# Substitutions in a minibinder against bacterial type II citrate synthase

Target, type II citrate synthase: MNSLQRFYQWIANTPPLFKPQAPFVTVKDILAPPLSDDENYKGNPRLGFLYQHLCTKLLTCSPRYELIAEEIQLNDATGRTIGAVDLILKNQETKQHEHWEVAIKFYLLHKGIWFGPNAHDQLHKKLDRMLTHQLKMSQREEFHQQLPLDNTPSEHLLIQGRLYVNPFSAEPIPTNCLGYELDSNQISGFWCYQSQWEQIGEPLYALSKPLWAAGNEEFLEPIDRPSDRFVHAQTQNGQFWFVVPDTWPN

Starting minibinder, 88 residues: MSERERRRRRLRIRLYEFLLARPKATEERAREFVRDARESGMQPIISEILAVTPGATPEDRAALEEFRDGGMSVEVIAKIAVRIARSL

Structure prediction before any mutation:
């Protein structure tokens, strides 16, 4: 199975970062047929854009949803961008329109905060922006003018990924973010500083970006020693590790 | 790195693997690493990590302090570890 198909299957089978509670949604109930053999992604190589593409494919293969619109750019009267909308779906069971925002995130716990590899990316900040800005775009007058709908879309947030803890630096594991309960099963990765990597005690195998979610199928060439760069990898038995510069999260 | 220090670091990894393997946490697995920690004088690692994990009660913390100091049964600590892992 190629990396694109593995990522697609991971999306279909992996619970989101938060326990069931509005506005968080899951795609676990959607049967995921194999991607077409000729599926070829030529878009932006950044992981988030690939993720949105695959989420759209998964949702549109379901008889539950009809794709109404995607990637809607909203502009004010002067032409300045106000924001964007990821997906507008019609739920064929309820006959209501649904506004979906989708994100994939990998966060490392440090001093009570979930930091991304880019330390300015933090779970509580991302979540706040999604809840108070991104999910509100479909309620704007500019949205209704661009895409007139019979009813106001409901708000739906799909956020998947993996959460990581440092086993060499004990600290309390948070149970919620902004009052929303985390799914602790998604706290499944480890991280450490480069100065701690020998403490892992076994070889690490690097992950290319398309495999960050699903992981490697084969473990052929271990990395020699982490450099000054951010490294995402697995052990031979599949344990996910981030190894980060000692200066991170600065 | 000394053999003792390598063993301490492996115990930290084993304990977090246990905590993150919920709901598959079992008393038998917990007894194994708790017993290993006692036999090797590494009770403080067990006590430190469990005491800061969500779900630890004041009663649990008292038992974990006693375990750190060489007391408390392996069975009591194993049951605390399983309950914490499953509540996480």
């Amino acid at each position: 199975m190629n990396s694109l198909q593995r990522f697609y299957q991971w999306i279909a089978n992996t619970p989101p970062l938060f326990k069931p509670q509005a506005p968080f949604v899951t795609v676990k109930d959607i049967l995921a047929p194999p991607l077409s053999d000729d599926e070829n992604y030529k878009g932006n190589p950044r992981l988030g854009f690939l993720y949105q593409h695959l989420c759209t494919k998964l949702l549109t293969c379901s008889p539950r949803y009809e794709l109404i619109a995607e990637e809607i750019q909203l502009n004010d009267a002067t032409g300045r961008t106000i924001g964007a909308v990821d997906l507008i779906l019609k739920n064929q069971e309820t006959k209501q329109h649904e506004h979906w925002e989708v994100a994939i995130k990998f966060y490392l716990l440090h001093k009570g905060i979930w930091f991304g590899p880019n330390a300015h990316d933090q779970l509580h900040k991302k979540l706040d922006r999604m809840l108070t800005h991104q999910l509100k775009m479909s309620q704007r007058e500019e949205f209704h003018q661009q895409l007139p709908l019979d009813n106001t879309p409901s708000e739906h947030l799909l956020i998947q990924g993996r959460l990581y803890v440092n086993p060499f630096s004990a600290e309390p594991i948070p149970t919620n973010c902004l009052g929303y309960e985390l799914d602790s099963n998604q706290i499944s990765g480890f991280w450490c500083y480069q100065s701690q990597w020998e403490q892992i005690g076994e070889p690490l195998y690097a992950l290319s970006k398309p495999l960050w979610a699903a992981g490697n199928e084969e473990f052929l060439e271990p990395i020699d020693r982490p450099s000054d760069r951010f490294v995402h990898a697995q052990t031979q038995n599949g344990q996910f590790w981030f190894v980060v510069p000692d200066t991170w999260p600065n | 790195m000394s053999e003792r220090e390598r063993r301490r670091r492996r115990l930290r990894i084993r304990l977090y693997e246990f905590l993150l393997a919920r709901p598959k946490a079992t008393e038998e697995r917990a007894r194994e690493f708790v017993r290993d920690a006692r036999e090797s004088g590494m009770q403080p690692i067990i006590s430190e990590i469990l005491a800061v994990t969500p779900g630890a009660t004041p009663e649990d913390r008292a038992a974990l302090e006693e375990f750190r100091d060489g007391g408390m049964s392996v069975e009591v600590i194993a049951k605390i570890a399983v309950r914490i892992a499953r509540s996480l």

The site centered on a target loop running from Asn166 to Thr175, together with nearby Ile187, Phe190 and Trp241. In the starting design, the binder's first helix laid Ile13, Tyr16 and Leu20 across the hydrophobic part of this surface, while its Arg9 reached target Phe168 and Gln199. Glu48 and Val52, on the binder's third helix, met the target loop from Ala170 to Pro172. Binder Arg22 and Leu88 hydrogen-bonded to target Ser184.

Nothing here was measured: the structures were predicted, and every binding outcome was inferred from them. Each mutant was built on and compared with the incumbent, the best design up to that point.

## p.Phe33Ile

In the binder's second helix, p.Phe33Ile was predicted to stabilize the complex greatly, and the mutant became the incumbent. Neither side chain touched the target consistently, so contacts did not explain the gain. The smaller, branched isoleucine may have fitted better within the binder's own fold.

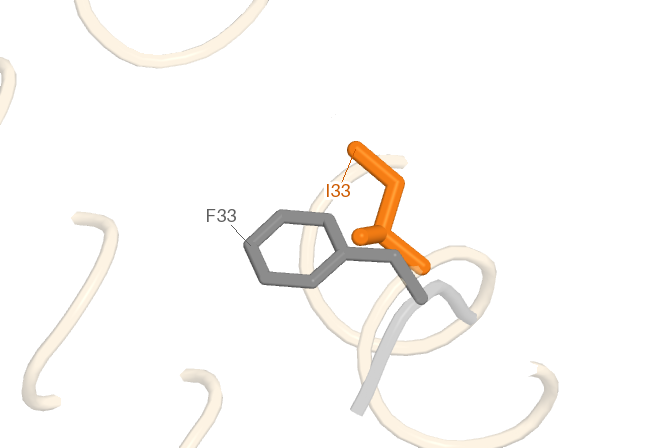
The p.Phe33Ile site, with the old side chain in gray and the new in orange; target residues, blue in other close-ups, are too distant to be drawn. The close-ups each come from a single predicted structure, whose polar contacts are dashed; the description keeps to bonds found in a majority of the models.

## p.Leu20Ile

The first-helix substitution p.Leu20Ile was predicted to destabilize the complex severely and was dropped. Leucine had rested against target Ile187 and Phe190, whereas the mutant could not be placed reliably on the target. Since the two side chains share size and hydrophobicity, branching next to the backbone probably spoiled the fit or the helix.

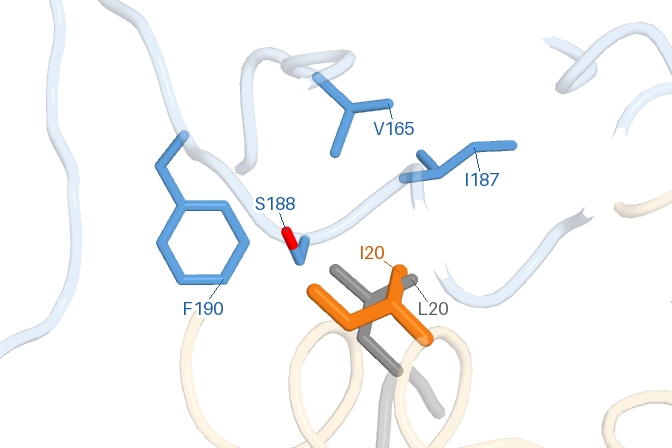
Binder p.Leu20Ile beside target Val165, Ile187, Ser188 and Phe190.

## p.Pro23Ile

A large destabilization was predicted for p.Pro23Ile, so proline stayed. This binder loop residue had no persistent target contact, yet replacing it left the binding mode uncertain. Proline's rigidity may have shaped the loop that carries neighboring Arg22.

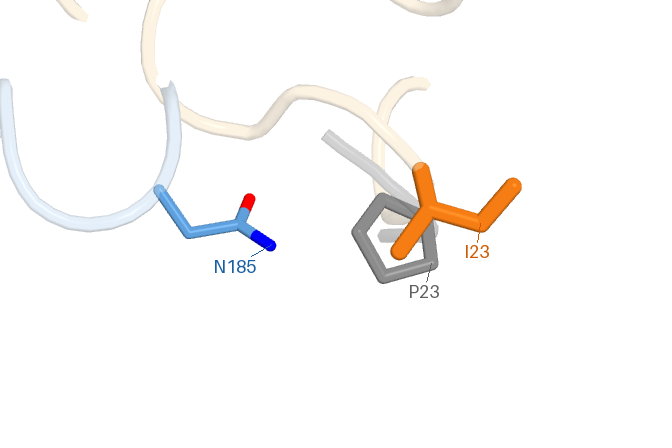
Binder p.Pro23Ile near target Asn185.

## p.Val52Ser

On the third helix, p.Val52Ser was predicted to destabilize the complex strongly and was not kept. Valine had leaned on target Glu171 and Pro172; with serine, no dependable arrangement emerged. A small polar side chain was likely a poor replacement for nonpolar surface against the proline ring.

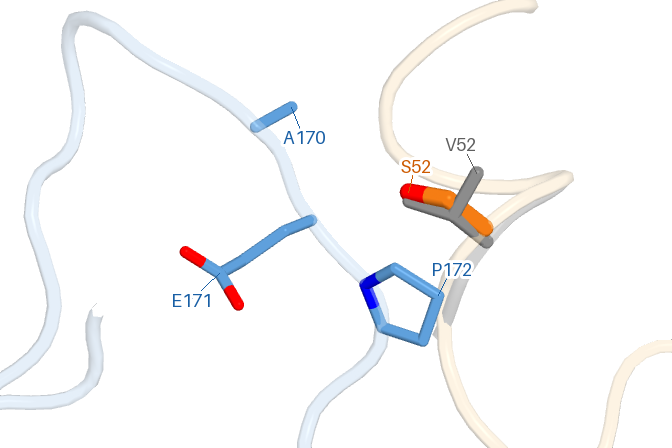
Binder p.Val52Ser with target Ala170, Glu171 and Pro172.

## p.Leu88Met

At the binder's C-terminus, p.Leu88Met was predicted to destabilize the complex, and the incumbent stood. Both residues hydrogen-bonded to target Ser184 through their backbone, so the contacts left this result unexplained.

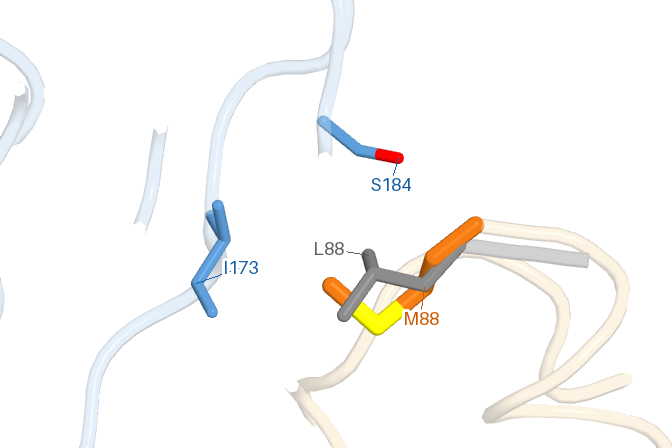
Binder p.Leu88Met beside target Ile173 and Ser184.

## p.Glu48Asp

The p.Glu48Asp mutant was predicted to form a far less stable complex and was set aside. Glutamate had reached from the third helix to target Ala170, but the aspartate version had no well-defined docking. Charge was conserved, which suggested that aspartate's shorter reach or weaker helix preference was responsible.

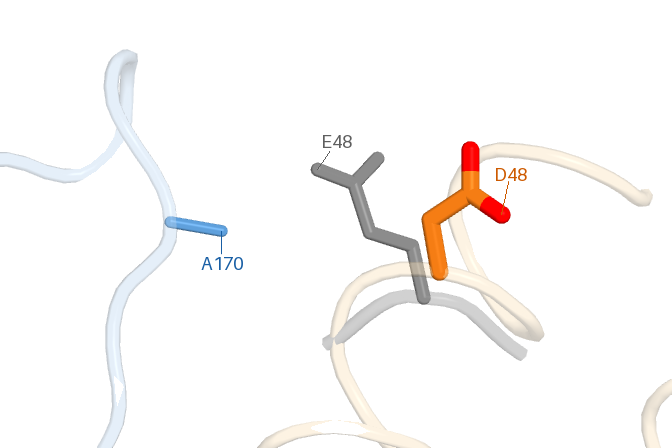
Binder p.Glu48Asp next to target Ala170.

## p.Arg9Leu

In the first helix, p.Arg9Leu was predicted to destabilize the complex sharply and was rejected. Leucine still touched target Phe168 and Gln199 but could not make arginine's hydrogen bond to Gln199. Elsewhere, binder Arg22 gained a hydrogen bond to target Ser184 and binder Val52 met target Ala170. These mixed changes did not establish a cause.

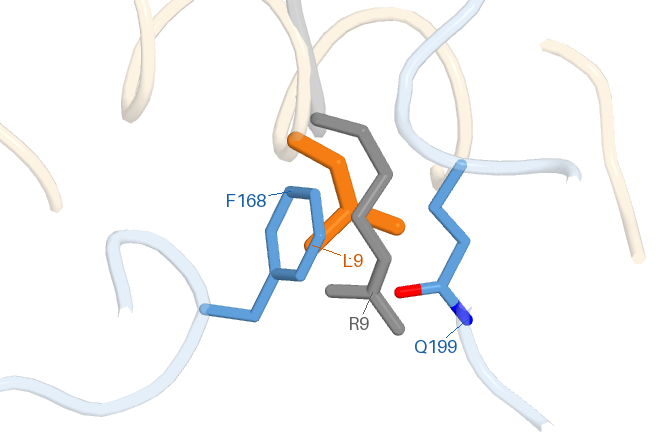
Binder p.Arg9Leu with target Phe168 and Gln199.

## p.Thr53Gln

The loop substitution p.Thr53Gln was predicted to stabilize the complex greatly and joined p.Phe33Ile in the incumbent. Threonine had made no lasting target contact. Glutamine hydrogen-bonded to the backbone of target Glu171 and Ile173 and lay against Ile173, its longer side chain apparently bringing an amide within reach of the loop's exposed edge.

New hydrogen bonds also linked binder Tyr16 to the target Ser169 backbone and binder Arg22 to target Ser184, while binder Leu88 met target Ile173. In exchange, binder Pro54 left target Ile173 and Thr175, and binder Arg22 left target Asn185.

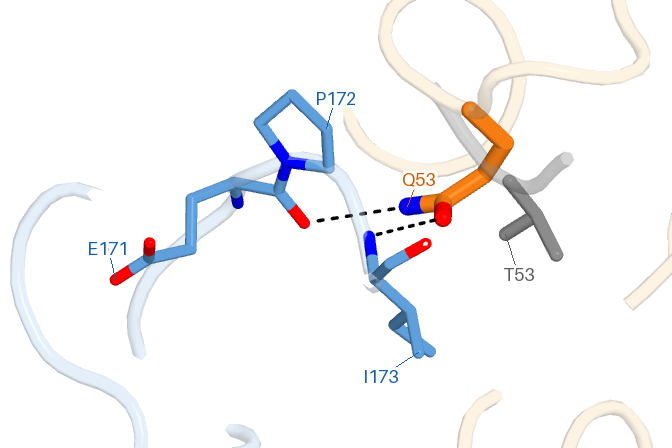
Binder p.Thr53Gln alongside target Glu171, Pro172 and Ile173.

## p.Leu20Met

Predicted stability fell steeply with p.Leu20Met, and leucine was retained. Methionine kept the contact with target Phe190 but traded Ile187 for Ser188, while binder Pro54 regained target Thr175. The flexible, unbranched chain seemed to cover the hydrophobic patch less well than leucine.

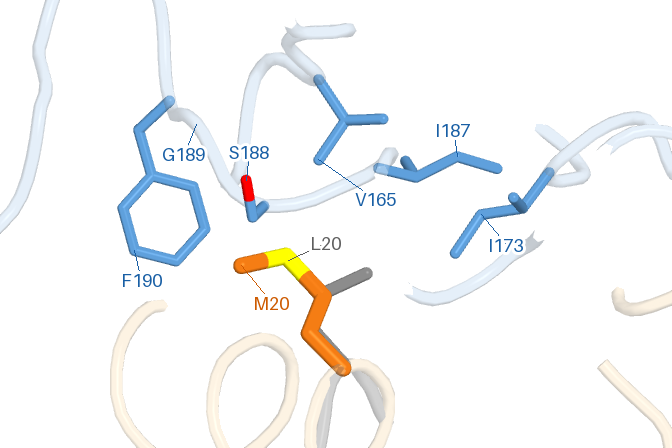
Binder p.Leu20Met among target residues including Ile187, Ser188 and Phe190.

## p.Tyr16Leu

In the first helix, p.Tyr16Leu was predicted to destabilize the complex heavily and was discarded. Tyrosine had spanned target Val165, Pro167, Ile173 and Phe190 and hydrogen-bonded to the Ser169 backbone. Leucine kept only Pro167 and Phe190, and binder Arg22 lost its hold on target Ser184. Both the broad ring and its hydroxyl plausibly mattered, though this mutant did not separate them.

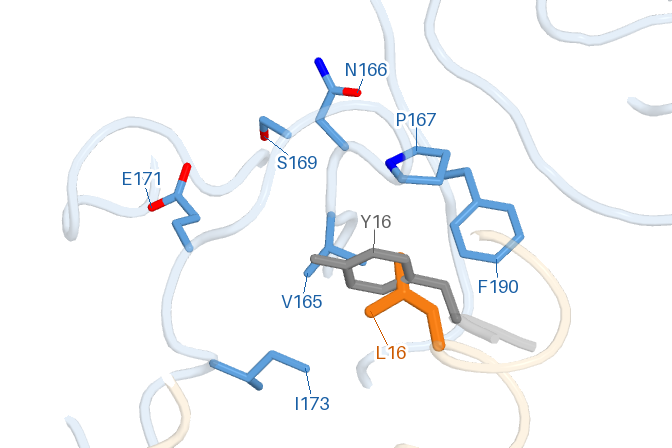
Binder p.Tyr16Leu among target residues including Val165, Pro167, Ser169, Ile173 and Phe190.

## p.Arg9Ala

The substitution p.Arg9Ala was predicted to stabilize the complex and was carried forward with p.Phe33Ile and p.Thr53Gln. Alanine stayed against target Gln199 but gave up the hydrogen bond to it and the contact with Phe168. That bond was evidently dispensable here, making its loss a doubtful explanation for the earlier leucine result. Alanine's helix preference may have helped, but the contacts showed no clear reason.

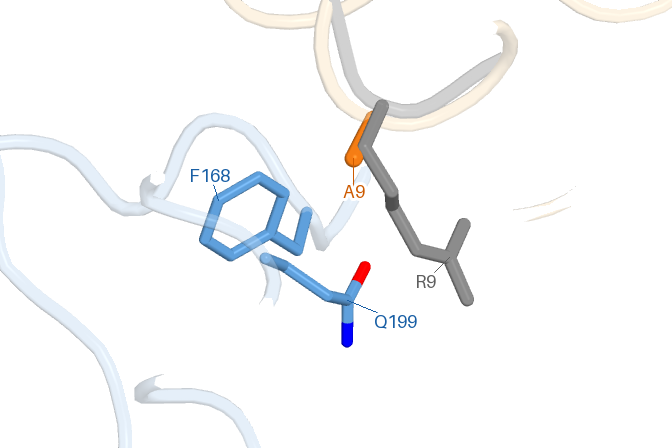
Binder p.Arg9Ala facing target Phe168 and Gln199.

## p.Ile13Trp

A much less stable complex was predicted for p.Ile13Trp, leaving the incumbent unchanged. Isoleucine had nestled among target Pro167, Phe168, Ile200 and Trp241. Tryptophan exchanged Phe168 and Ile200 for Phe190 and Glu202.

Binder Tyr16 lost target Val165, binder Leu20 lost target Phe190, and binder Arg22 lost its bond to the target Ser184 backbone. Gains such as a salt bridge from binder Arg10 to target Glu202 did not compensate. The bulky indole probably shifted the first helix in its seat.

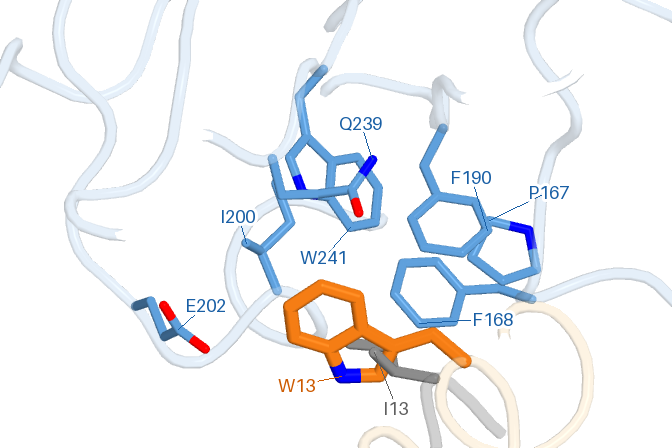
Binder p.Ile13Trp among target residues including Pro167, Phe168, Phe190, Ile200, Glu202 and Trp241.

## p.Leu20Lys

The substitution p.Leu20Lys was predicted to destabilize the complex greatly and went no further. Lysine touched target Ser188 and Phe190 and hydrogen-bonded to the Ser188 backbone, but lost Ile187. Binder Ile13 picked up target Phe190, while binder Arg22 lost its bond to the target Ser184 backbone and sat near the like charge of target Lys19. The new polar contact apparently could not repay placing a charge on a hydrophobic patch.

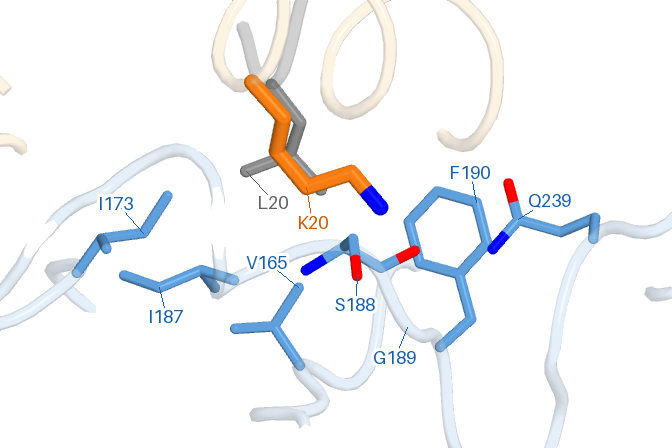
Binder p.Leu20Lys with target residues including Ile187, Ser188 and Phe190.

## p.Ala9Pro

Predicted stability was essentially unchanged by p.Ala9Pro, so alanine remained. Proline kept target Gln199 and added Phe168. Proline usually strains a helix, and any such cost here may have been small or offset by the added contact.

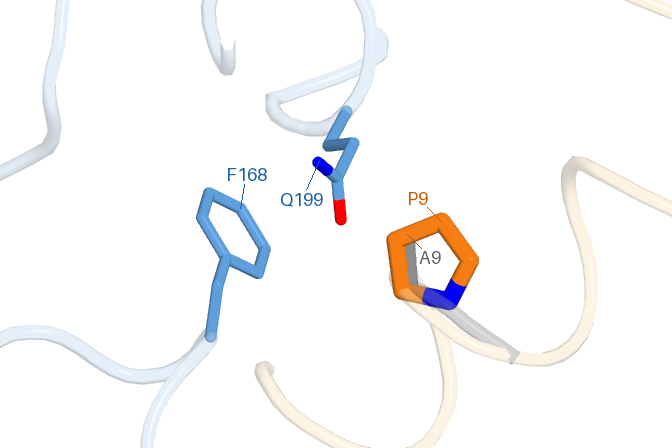
Binder p.Ala9Pro beside target Phe168 and Gln199.

## p.Ala9Phe

The substitution p.Ala9Phe was predicted neither to stabilize nor to destabilize the complex appreciably, and it was not adopted. Phenylalanine touched target Phe168 as well as Gln199, and binder Gln53 replaced Tyr16 against target Ile173. Extra nonpolar surface brought no evident benefit, although its tolerance argued against bulk alone as the trouble with leucine at this position.

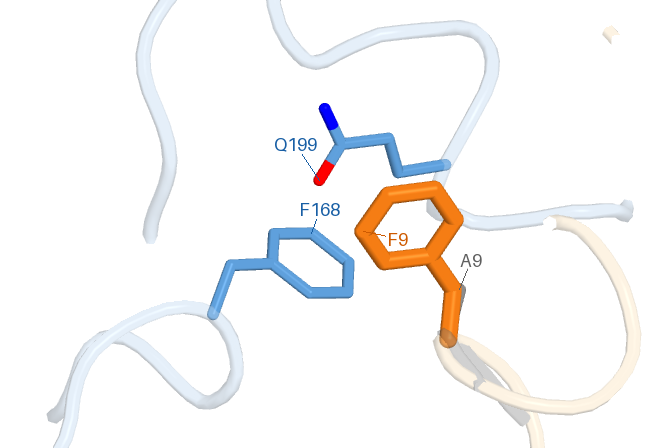
Binder p.Ala9Phe next to target Phe168 and Gln199.

## p.Ser47Tyr

On the third helix, p.Ser47Tyr left predicted stability about the same, and the incumbent held. Neither residue engaged the target steadily. Binder Gln53 gained contact with target Ile173 while binder Tyr16 lost its bond to the target Ser169 backbone, changes that may have balanced out.

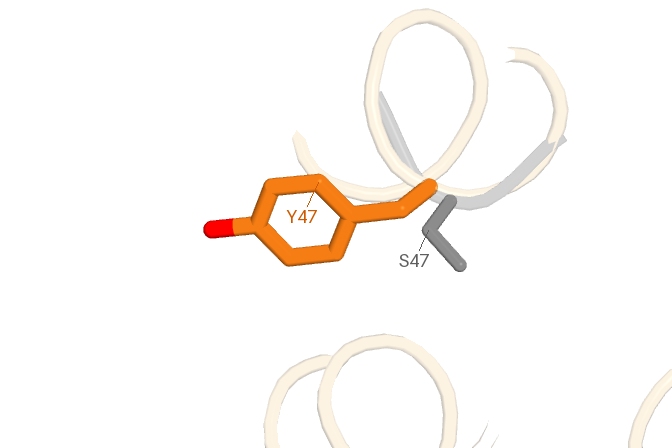
Binder p.Ser47Tyr, with no target residue near enough to be drawn.

## The design with p.Arg9Ala, p.Phe33Ile and p.Thr53Gln

The best design overall carried these three substitutions. Its interface was modelled with confidence, and its complex was predicted to be far more stable than that of the starting design.

Final minibinder: MSERERRRARLRIRLYEFLLARPKATEERAREIVRDARESGMQPIISEILAVQPGATPEDRAALEEFRDGGMSVEVIAKIAVRIARSL

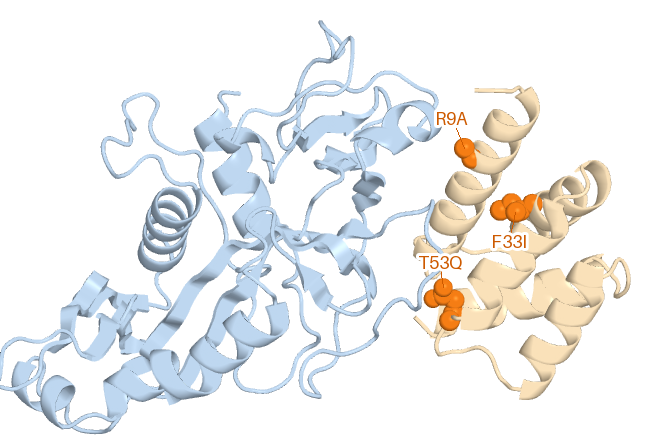
The whole final complex, with the target in pale blue, the binder in pale orange and the side chains that differ from the start as orange spheres.

## What the target wants from a binder

The predictions favored a closely fitted hydrophobic face on the binder's first helix: Ile13 against target Pro167, Phe168, Ile200 and Trp241, Tyr16 offering both a ring and a hydrogen bond, and Leu20 on target Ile187 and Phe190. Along the target loop, they favored a long acidic side chain at binder position 48, nonpolar valine at 52 and a glutamine at 53 that reached the backbone of target Glu171 and Ile173. Binder Arg22 and Leu88 supplied hydrogen bonds to target Ser184, though Arg22 was never varied.

Away from direct contact, proline was preferred at binder position 23 and isoleucine at 33, while 47 tolerated tyrosine. At the interface, position 9 needed no more than alanine and accepted proline or phenylalanine, although leucine fared badly in an earlier background. The predictions argued against tryptophan at 13, leucine at 16, shorter or smaller residues at 48 and 52, methionine at 88, and every replacement tried for Leu20, even its isomer.